# Tuning a minibinder against a bacterial DUF1653 protein

A lone arginine sits near the end of the target's last strand, following a stretch in which lysines mingle with greasy side chains. The target is a bacterial DUF1653 domain-containing protein, and its partner is a 94-residue minibinder. Nothing here is measured: all structures and effects on binding are computed.

Target sequence: MGKLYKHFKGGIYKLLYIATHSETKEKLVVYRSLKDNKVYARPYSMFFEDVAPGIKRFTLIKLKRTP

Starting binder: GSPAEEEVSLSDEQERELEAIIRREFGGGISQERVNEYIQEAIEKYIVVKEEFPFESRRRNRAEFERALRRALADMLSEENADEIVEIFARAPQ

Predicted structure:
Amino acid sequence: MGKLYKHFKGGIYKLLYIATHSETKEKLVVYRSLKDNKVYARPYSMFFEDVAPGIKRFTLIKLKRTP
Amino acid sequence: GSPAEEEVSLSDEQERELEAIIRREFGGGISQERVNEYIQEAIEKYIVVKEEFPFESRRRNRAEFERALRRALADMLSEENADEIVEIFARAPQ
């Protein structure tokens, strides 16, 4: 994947994988902090949810290239 | 509300300049795939440093922003090549 996201409290993260929890079967987002290279996982629904109306927990950073 | 997404863009000219610098840094035998990976890494460093300097802060403290960006790029590039890439990013839309 490799898409970049900005966390609502600050910080830039790179989405690495979508994983399946082997026991619960829940989808997990595996992602890395670009500041300290630590890797985290959290439920897919929590990664993509709003933390408040109109405020995303993680906002996609789109890289746009002119052809 | 907050933005659903943020955008970073480079012109064709800026991408060509970045490619030339990367090929100079890492040698003529480097594949296009590796060049693209290094360009992506440089853009990622730029994005991280920009997060530390909101738009208004970058205007007031341009030298500090450029030094921070140069330091970030020095992890992957020589000082001379990092300086050139800082200049390319300085021309990017704010």

At the start, the binder's first strand pairs with the backbone of target L60, K62 and K64. Its first helix reaches target R65, while its second lies across target L4, I12, L34, I61 and L63, with salt bridges to K6 and K14. Each round makes one or two swaps in the best design so far.

## Round 1: How does E51D affect binding?

Prediction: Binding improves, and the swap stays.

In the binder's second helix, E51 forms a salt bridge with target K6 and rests against K6 and I12. Aspartate, one carbon shorter, keeps the bridge and the I12 contact and adds a hydrogen bond to the backbone of target G11. That bond may explain the gain, which comes even though binder E5 loses its packing against target L60.

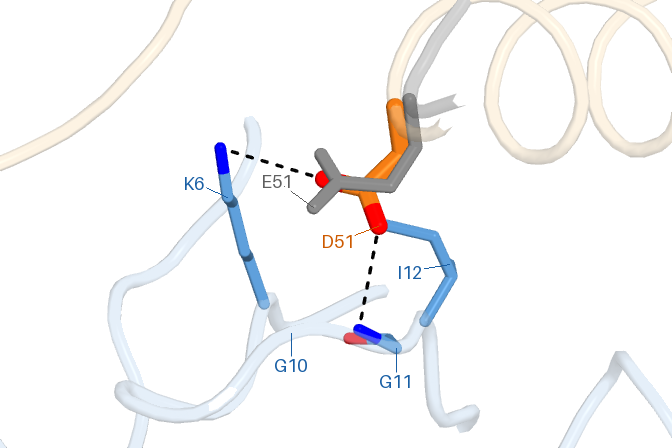
E51D, with the old side chain in gray, the new one in orange, and target K6, G10, G11 and I12 in blue. The close-ups each come from a single predicted structure, whose polar contacts are dashed; the description keeps to bonds found in a majority of the models.

## Round 2: Do V8Q and I47T together reduce binding?

Prediction: Yes, sharply, and both are dropped.

Binder V8 pairs with the target strand and touches L63, while I47 in the second helix covers target I12 and I61. The variant cannot be placed reliably. More polar side chains probably suit these greasy surfaces poorly, but the two swaps' effects cannot be separated.

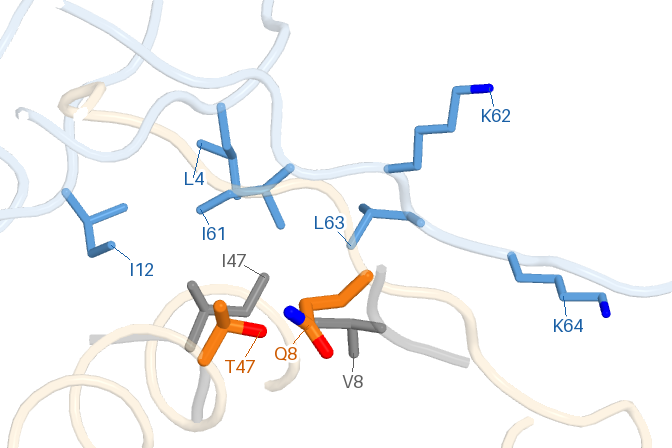
V8Q and I47T laid onto the earlier pose, near target I12, I61 and L63.

## Round 3: Is D51A bad news for binding?

Prediction: Yes, binding suffers, so D51 remains.

Alanine can supply neither the salt bridge to target K6 nor a side-chain hydrogen bond to G11, and no dependable pose emerges. Read alongside round 1, this suggests that aspartate helps by positioning an acidic group well, and that shortness alone is not enough.

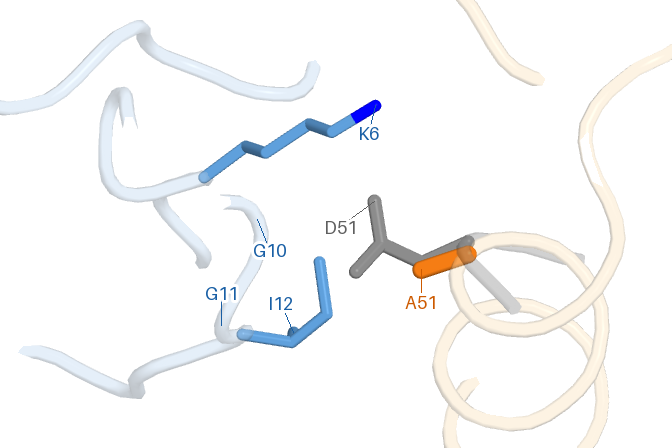
D51A beside target K6, G10, G11 and I12.

## Round 4: Does the A4R variant bind less or more tightly?

Prediction: About equally tightly, and the swap is not kept.

A4, in the binder's opening loop, only grazes target T59. Arginine forms a salt bridge with target D50 but also lies against the positively charged target K56, so attraction and repulsion may cancel. Elsewhere, binder D12 trades a hydrogen bond to target T66 for a bridge to R65.

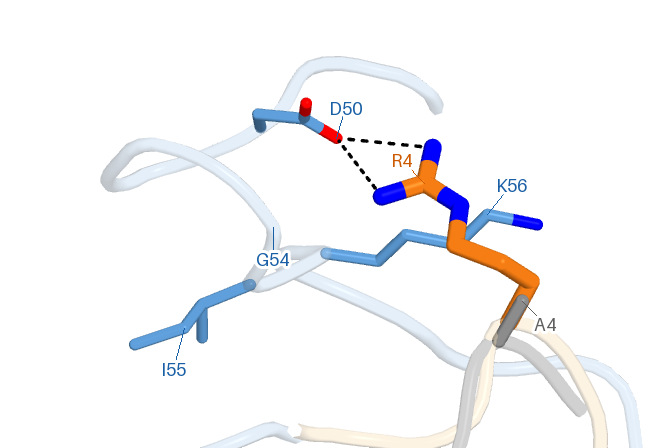
A4R near target D50, G54, I55 and K56.

## Round 5: Would E44Y disrupt binding?

Prediction: Yes, severely, so E44 stays.

From the second helix, binder E44 lies against target L4 and L34 and pairs its charge with K14. With tyrosine, the binder's placement becomes uncertain. The lost charge, the bulky ring or both could be responsible.

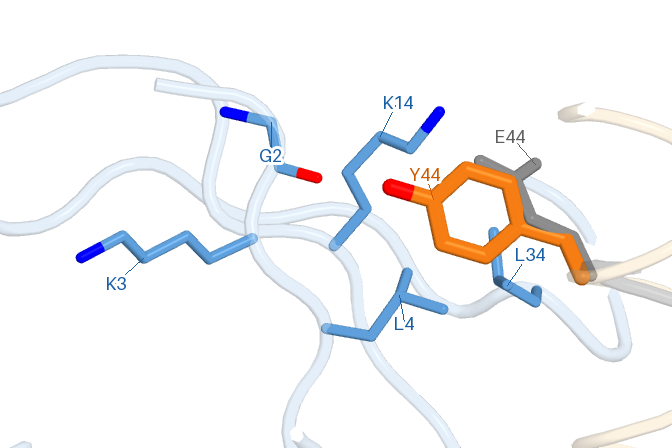
E44Y overlaid on the earlier pose, with target L4, K14 and L34.

## Round 6: What does D12Q do to binding?

Prediction: Binding is essentially unchanged, and D12 remains.

D12, in the binder's first helix, touches and hydrogen-bonds to target T66. Glutamine leans on target P67 instead, while binder L10 gains backbone bonding with T66. It looks like an even trade.

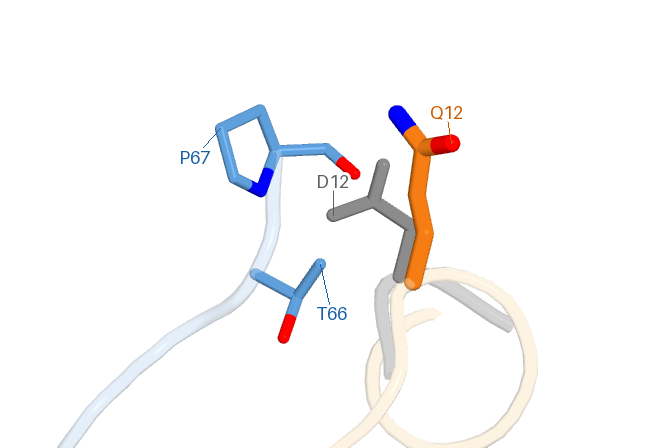
D12Q next to target T66 and P67.

## Round 7: Does V8L reduce binding?

Prediction: No, binding holds, though the swap is not adopted.

Like valine, leucine in the binder's strand pairs with the backbone of target K62 and K64 and touches L63. Binder D12 loses its hydrogen bond to target T66 at no evident cost. Either hydrophobic side chain seems adequate here.

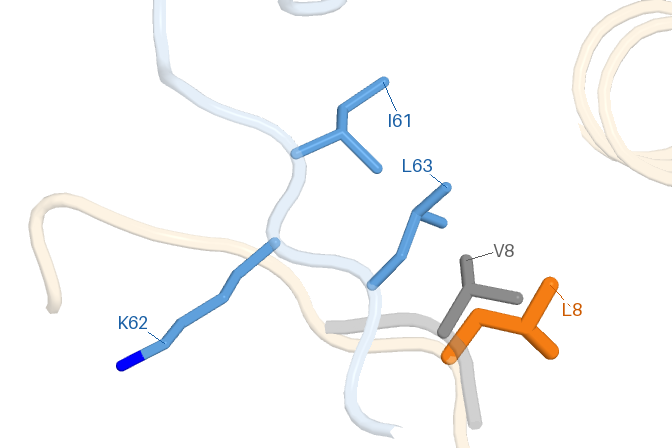
V8L alongside target I61, K62 and L63.

## Round 8: Is V48P bad news for binding?

Prediction: Yes, binding suffers badly, and V48 is retained.

Binder V48 sits against target I12 and L34, and the proline variant has no trustworthy pose. Proline lacks the backbone hydrogen that a helix needs, so it probably distorts the segment carrying binder E44, I47 and D51.

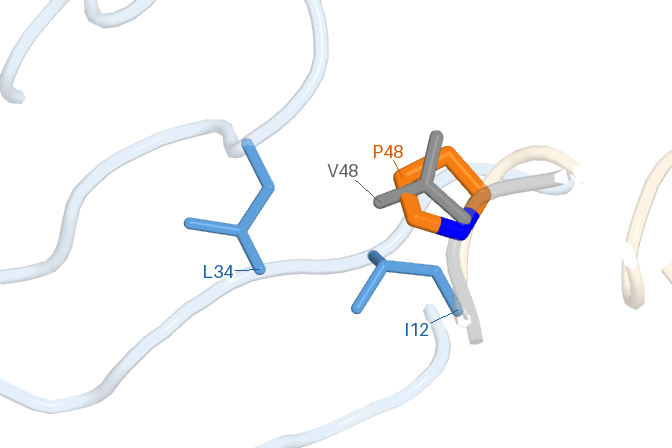
V48P placed on the earlier pose, facing target I12 and L34.

## Round 9: Does the E15Y variant bind less or more tightly?

Prediction: Much more tightly, making it the best design so far.

By this stage, E15 in the binder's first helix only brushes target K64, R65 and T66. Tyrosine settles against R65, plausibly because an aromatic ring suits arginine's flat, positive end group.

The surroundings shift too, and may contribute. Binder E5 and D12 gain packing against target L60 and R65 respectively, and binder L10 gains backbone bonding with target T66. Meanwhile binder E6 loses its bridge to target K6, S9 its packing with K64, and D12 its hydrogen bond to T66.

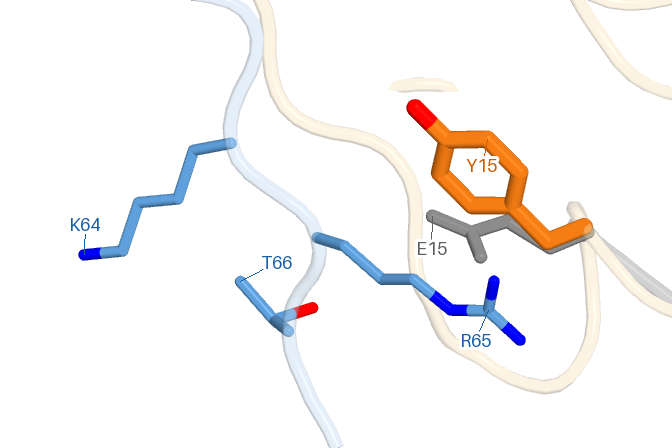
E15Y beside target K64, R65 and T66.

## Round 10: Would I47L disrupt binding?

Prediction: No, binding looks undisturbed, and I47 stays.

Isoleucine in the binder's second helix presses against target I12 and I61, whereas leucine only skims that patch. Binder E52 gains a salt bridge to target K35, and binder Q40 loses its packing with target M1. The new bridge may offset the looser fit.

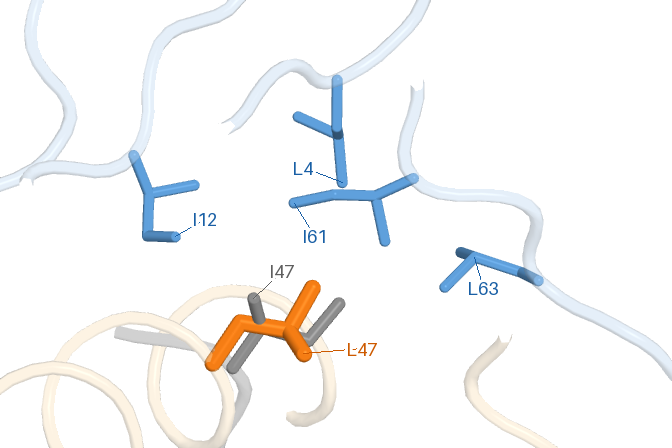
I47L among target L4, I12, I61 and L63.

## Round 11: How does L10Y affect binding?

Prediction: Binding is impaired, and the swap is rejected.

L10, in the binder's strand, pairs with the backbone of target K64 and T66. Tyrosine preserves this and adds packing against K64 and R65, while binder S9 also meets K64. These contacts do not explain the loss: touching more of the target need not help.

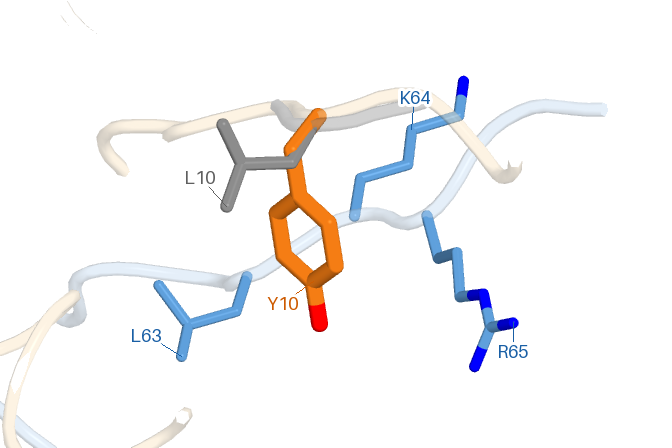
L10Y near target L63, K64 and R65.

## Round 12: Does S9I reduce binding?

Prediction: No, binding holds steady, and S9 remains.

Serine in the binder's strand makes only glancing contact with target K64 and T66. Isoleucine lies against K64, but binder E7 stops doing so. One contact apparently replaces another.

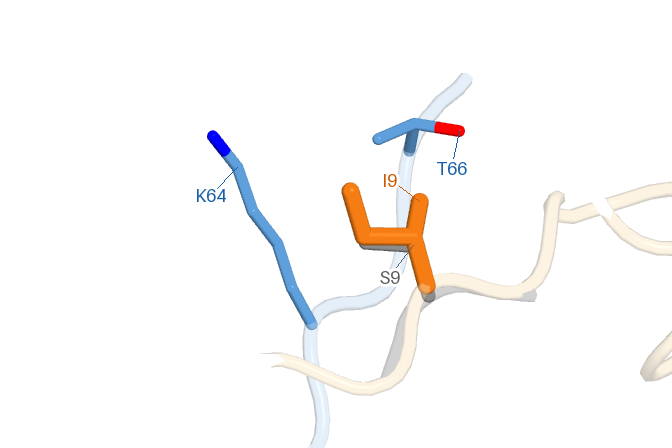
S9I with target K64 and T66.

## Round 13: Is E44M bad news for binding?

Prediction: Yes, binding weakens, so the swap is dropped.

Methionine keeps the binder's contacts with target L4 and L34 and reaches M1, but gives up both the packing and the salt bridge with K14. Extra hydrophobic contact seems unable to repay the lost charge pair.

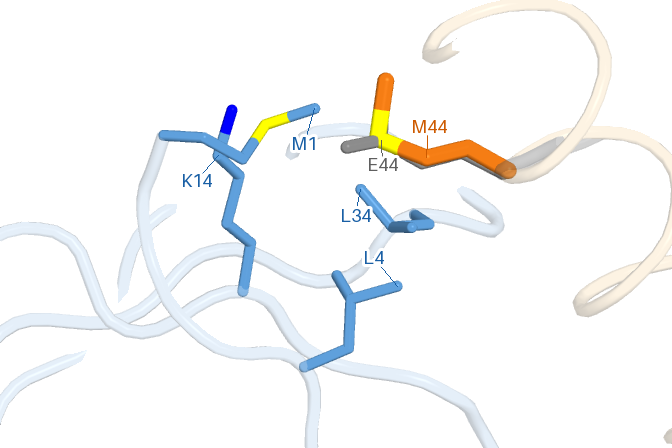
E44M amid target M1, L4, K14 and L34.

## Round 14: Does the E44Q variant bind less or more tightly?

Prediction: Far less tightly, and E44 again stays.

Glutamine has nearly glutamate's shape without its charge, yet it hardly engages target L4, K14 or L34. Binder E7 and D12 also lose packing with target K64 and R65 respectively.

Tyrosine, methionine and glutamine all remove the acid and all fare worse, which points to the K14 bridge. Methionine may lose least because it keeps the greasy contacts.

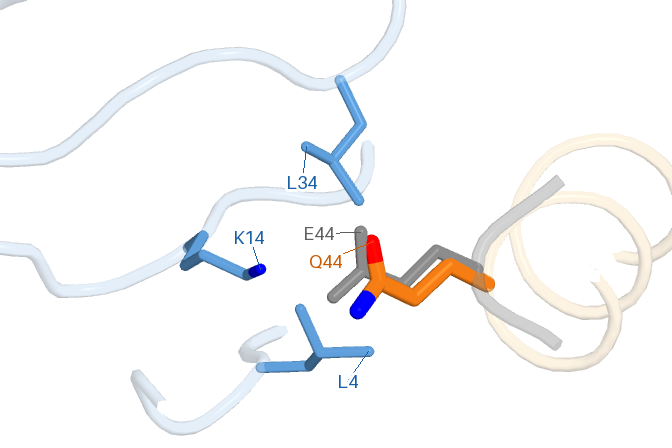
E44Q facing target L4, K14 and L34.

## Round 15: Would E6L and I85A together disrupt binding?

Prediction: No, they enhance it, and both join the best design so far.

Binder E6, without its bridge to target K6 since round 9, contributes backbone pairing with target L60 and K62. Leucine keeps this and nestles against target K6, T59 and I61, whose hydrocarbon portions suit a nonpolar neighbor.

Position 85, in the binder's fifth helix, has no lasting target contact before or after. E6L is therefore the likelier contributor, but neither swap is tested alone.

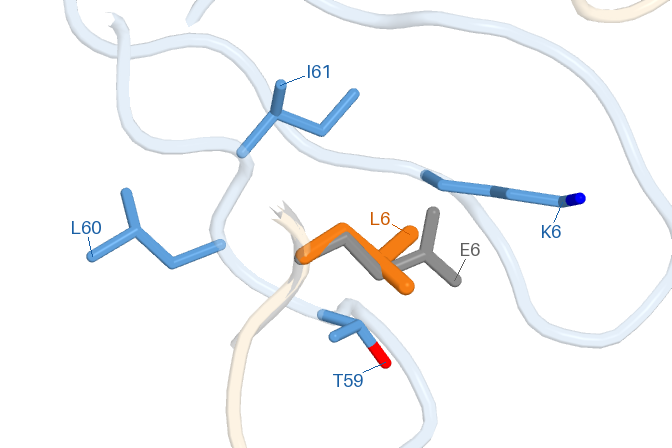
E6L against target K6, T59, L60 and I61.

## Round 16: What does N36W do to binding?

Prediction: Binding is about the same, and N36 remains.

Although this position belongs to the binder's second helix, neither side chain makes sustained contact with the target. The large ring presumably has nothing to grip.

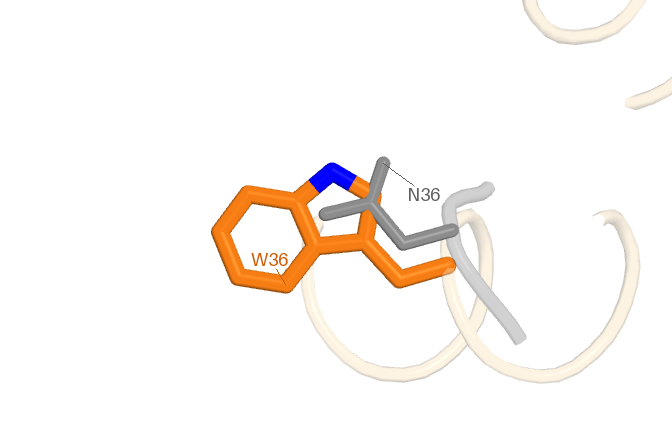
N36W, with no target residue close enough to draw.

## Round 17: Does R59A reduce binding?

Prediction: No, binding holds, and the swap is left behind.

R59 lies in the binder's third helix, and neither it nor alanine steadily touches the target. Removing this positive charge seems to matter little, even with a lysine-rich partner.

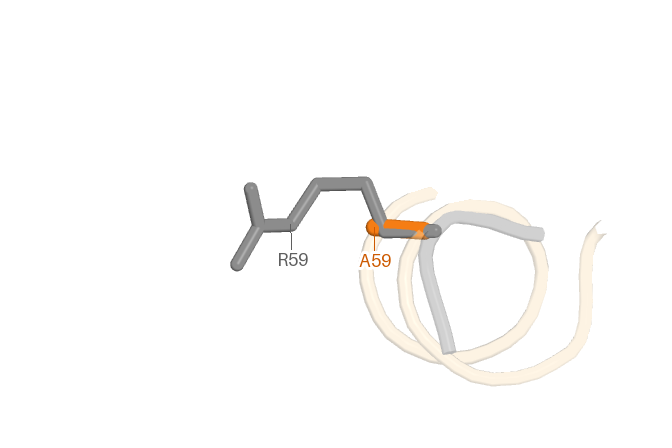
R59A, with no target residue within drawing range.

## Round 18: Is L10D bad news for binding?

Prediction: Yes, binding falls steeply, so L10 stays.

Binder L10 pairs with target K64 and T66, whereas the aspartate variant finds no convincing pose. An acid might look attractive near target K64 and R65, but aspartate is a poor strand former and may unsettle the pairing. Since strand-friendly tyrosine also loses ground, leucine's size and nonpolar character may matter too.

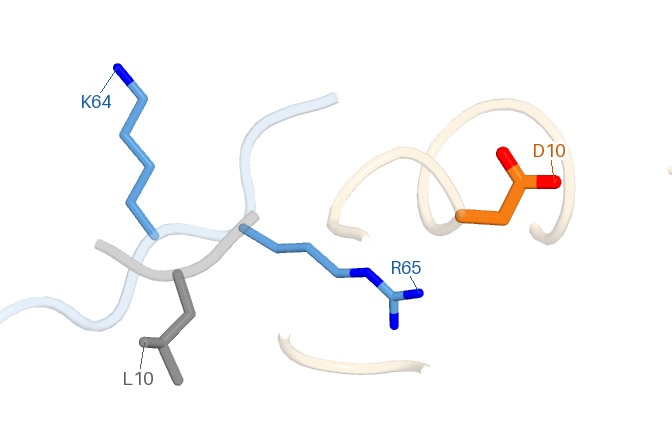
L10D superimposed on the earlier pose, beside target K64 and R65.

## Round 19: With L6N and S11P, does the design bind less or more tightly?

Prediction: Much less tightly, and neither swap is kept.

Both lie in the binder's strand. Asparagine keeps contact with target T59 and pairing with K62, but loses the K6 and I61 packing and the L60 pairing. Serine 11 only grazes target T66 and P67, and proline grazes just T66. Binder S2 also loses its backbone bond to target G54, and E5 its packing with target L60 and K62.

The strand appears to fray at its start, though either swap or both could be the cause.

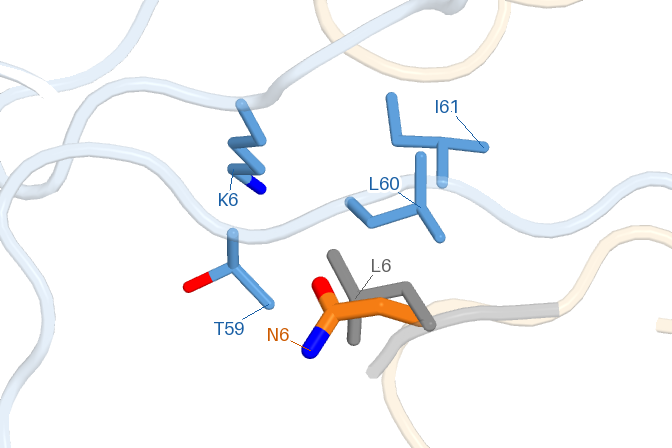
L6N near target K6, T59, L60 and I61.

## What this target wants

The overall best design comes from round 15 and carries E6L, E15Y, E51D and I85A. It is predicted to bind far better than the start, with a confidently modelled interface.

Final binder: GSPAELEVSLSDEQYRELEAIIRREFGGGISQERVNEYIQEAIEKYIVVKDEFPFESRRRNRAEFERALRRALADMLSEENADEAVEIFARAPQ

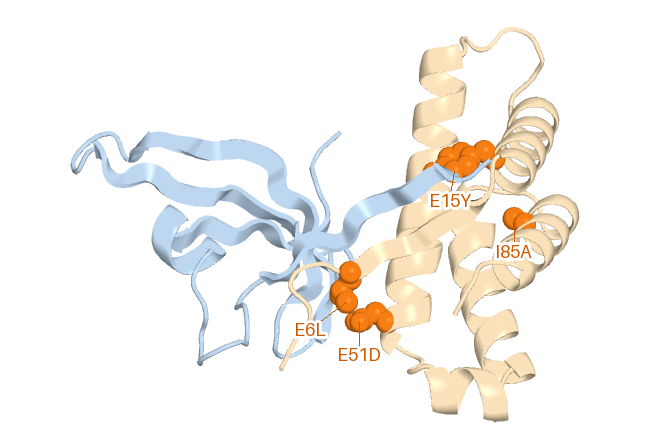
The final complex, with the target in pale blue, the binder in pale orange and side chains that differ from the start as orange spheres.

The predictions favor a binder strand that pairs with target L60 through T66, with aliphatic side chains at binder positions 6, 8 and 10. That means leucine at 6 (tested only alongside I85A), valine or leucine at 8, and leucine at 10. In the first helix, they favor tyrosine at 15 against target R65.

Along the binder's second helix, they favor a greasy center flanked by acids. Isoleucine or leucine at 47 and valine at 48 face the patch around target I12, glutamate at 44 meets target K14, and aspartate at 51 reaches target K6 and G11. The swaps tried at binder positions 4, 9, 12, 36 and 59 make little predicted difference.

The predictions argue against removing the binder's acid at 44 or 51, putting proline at 48, or placing tyrosine or aspartate at 10. They also disfavor the pairs V8Q with I47T and L6N with S11P, both of which bring polar side chains to hydrophobic contacts.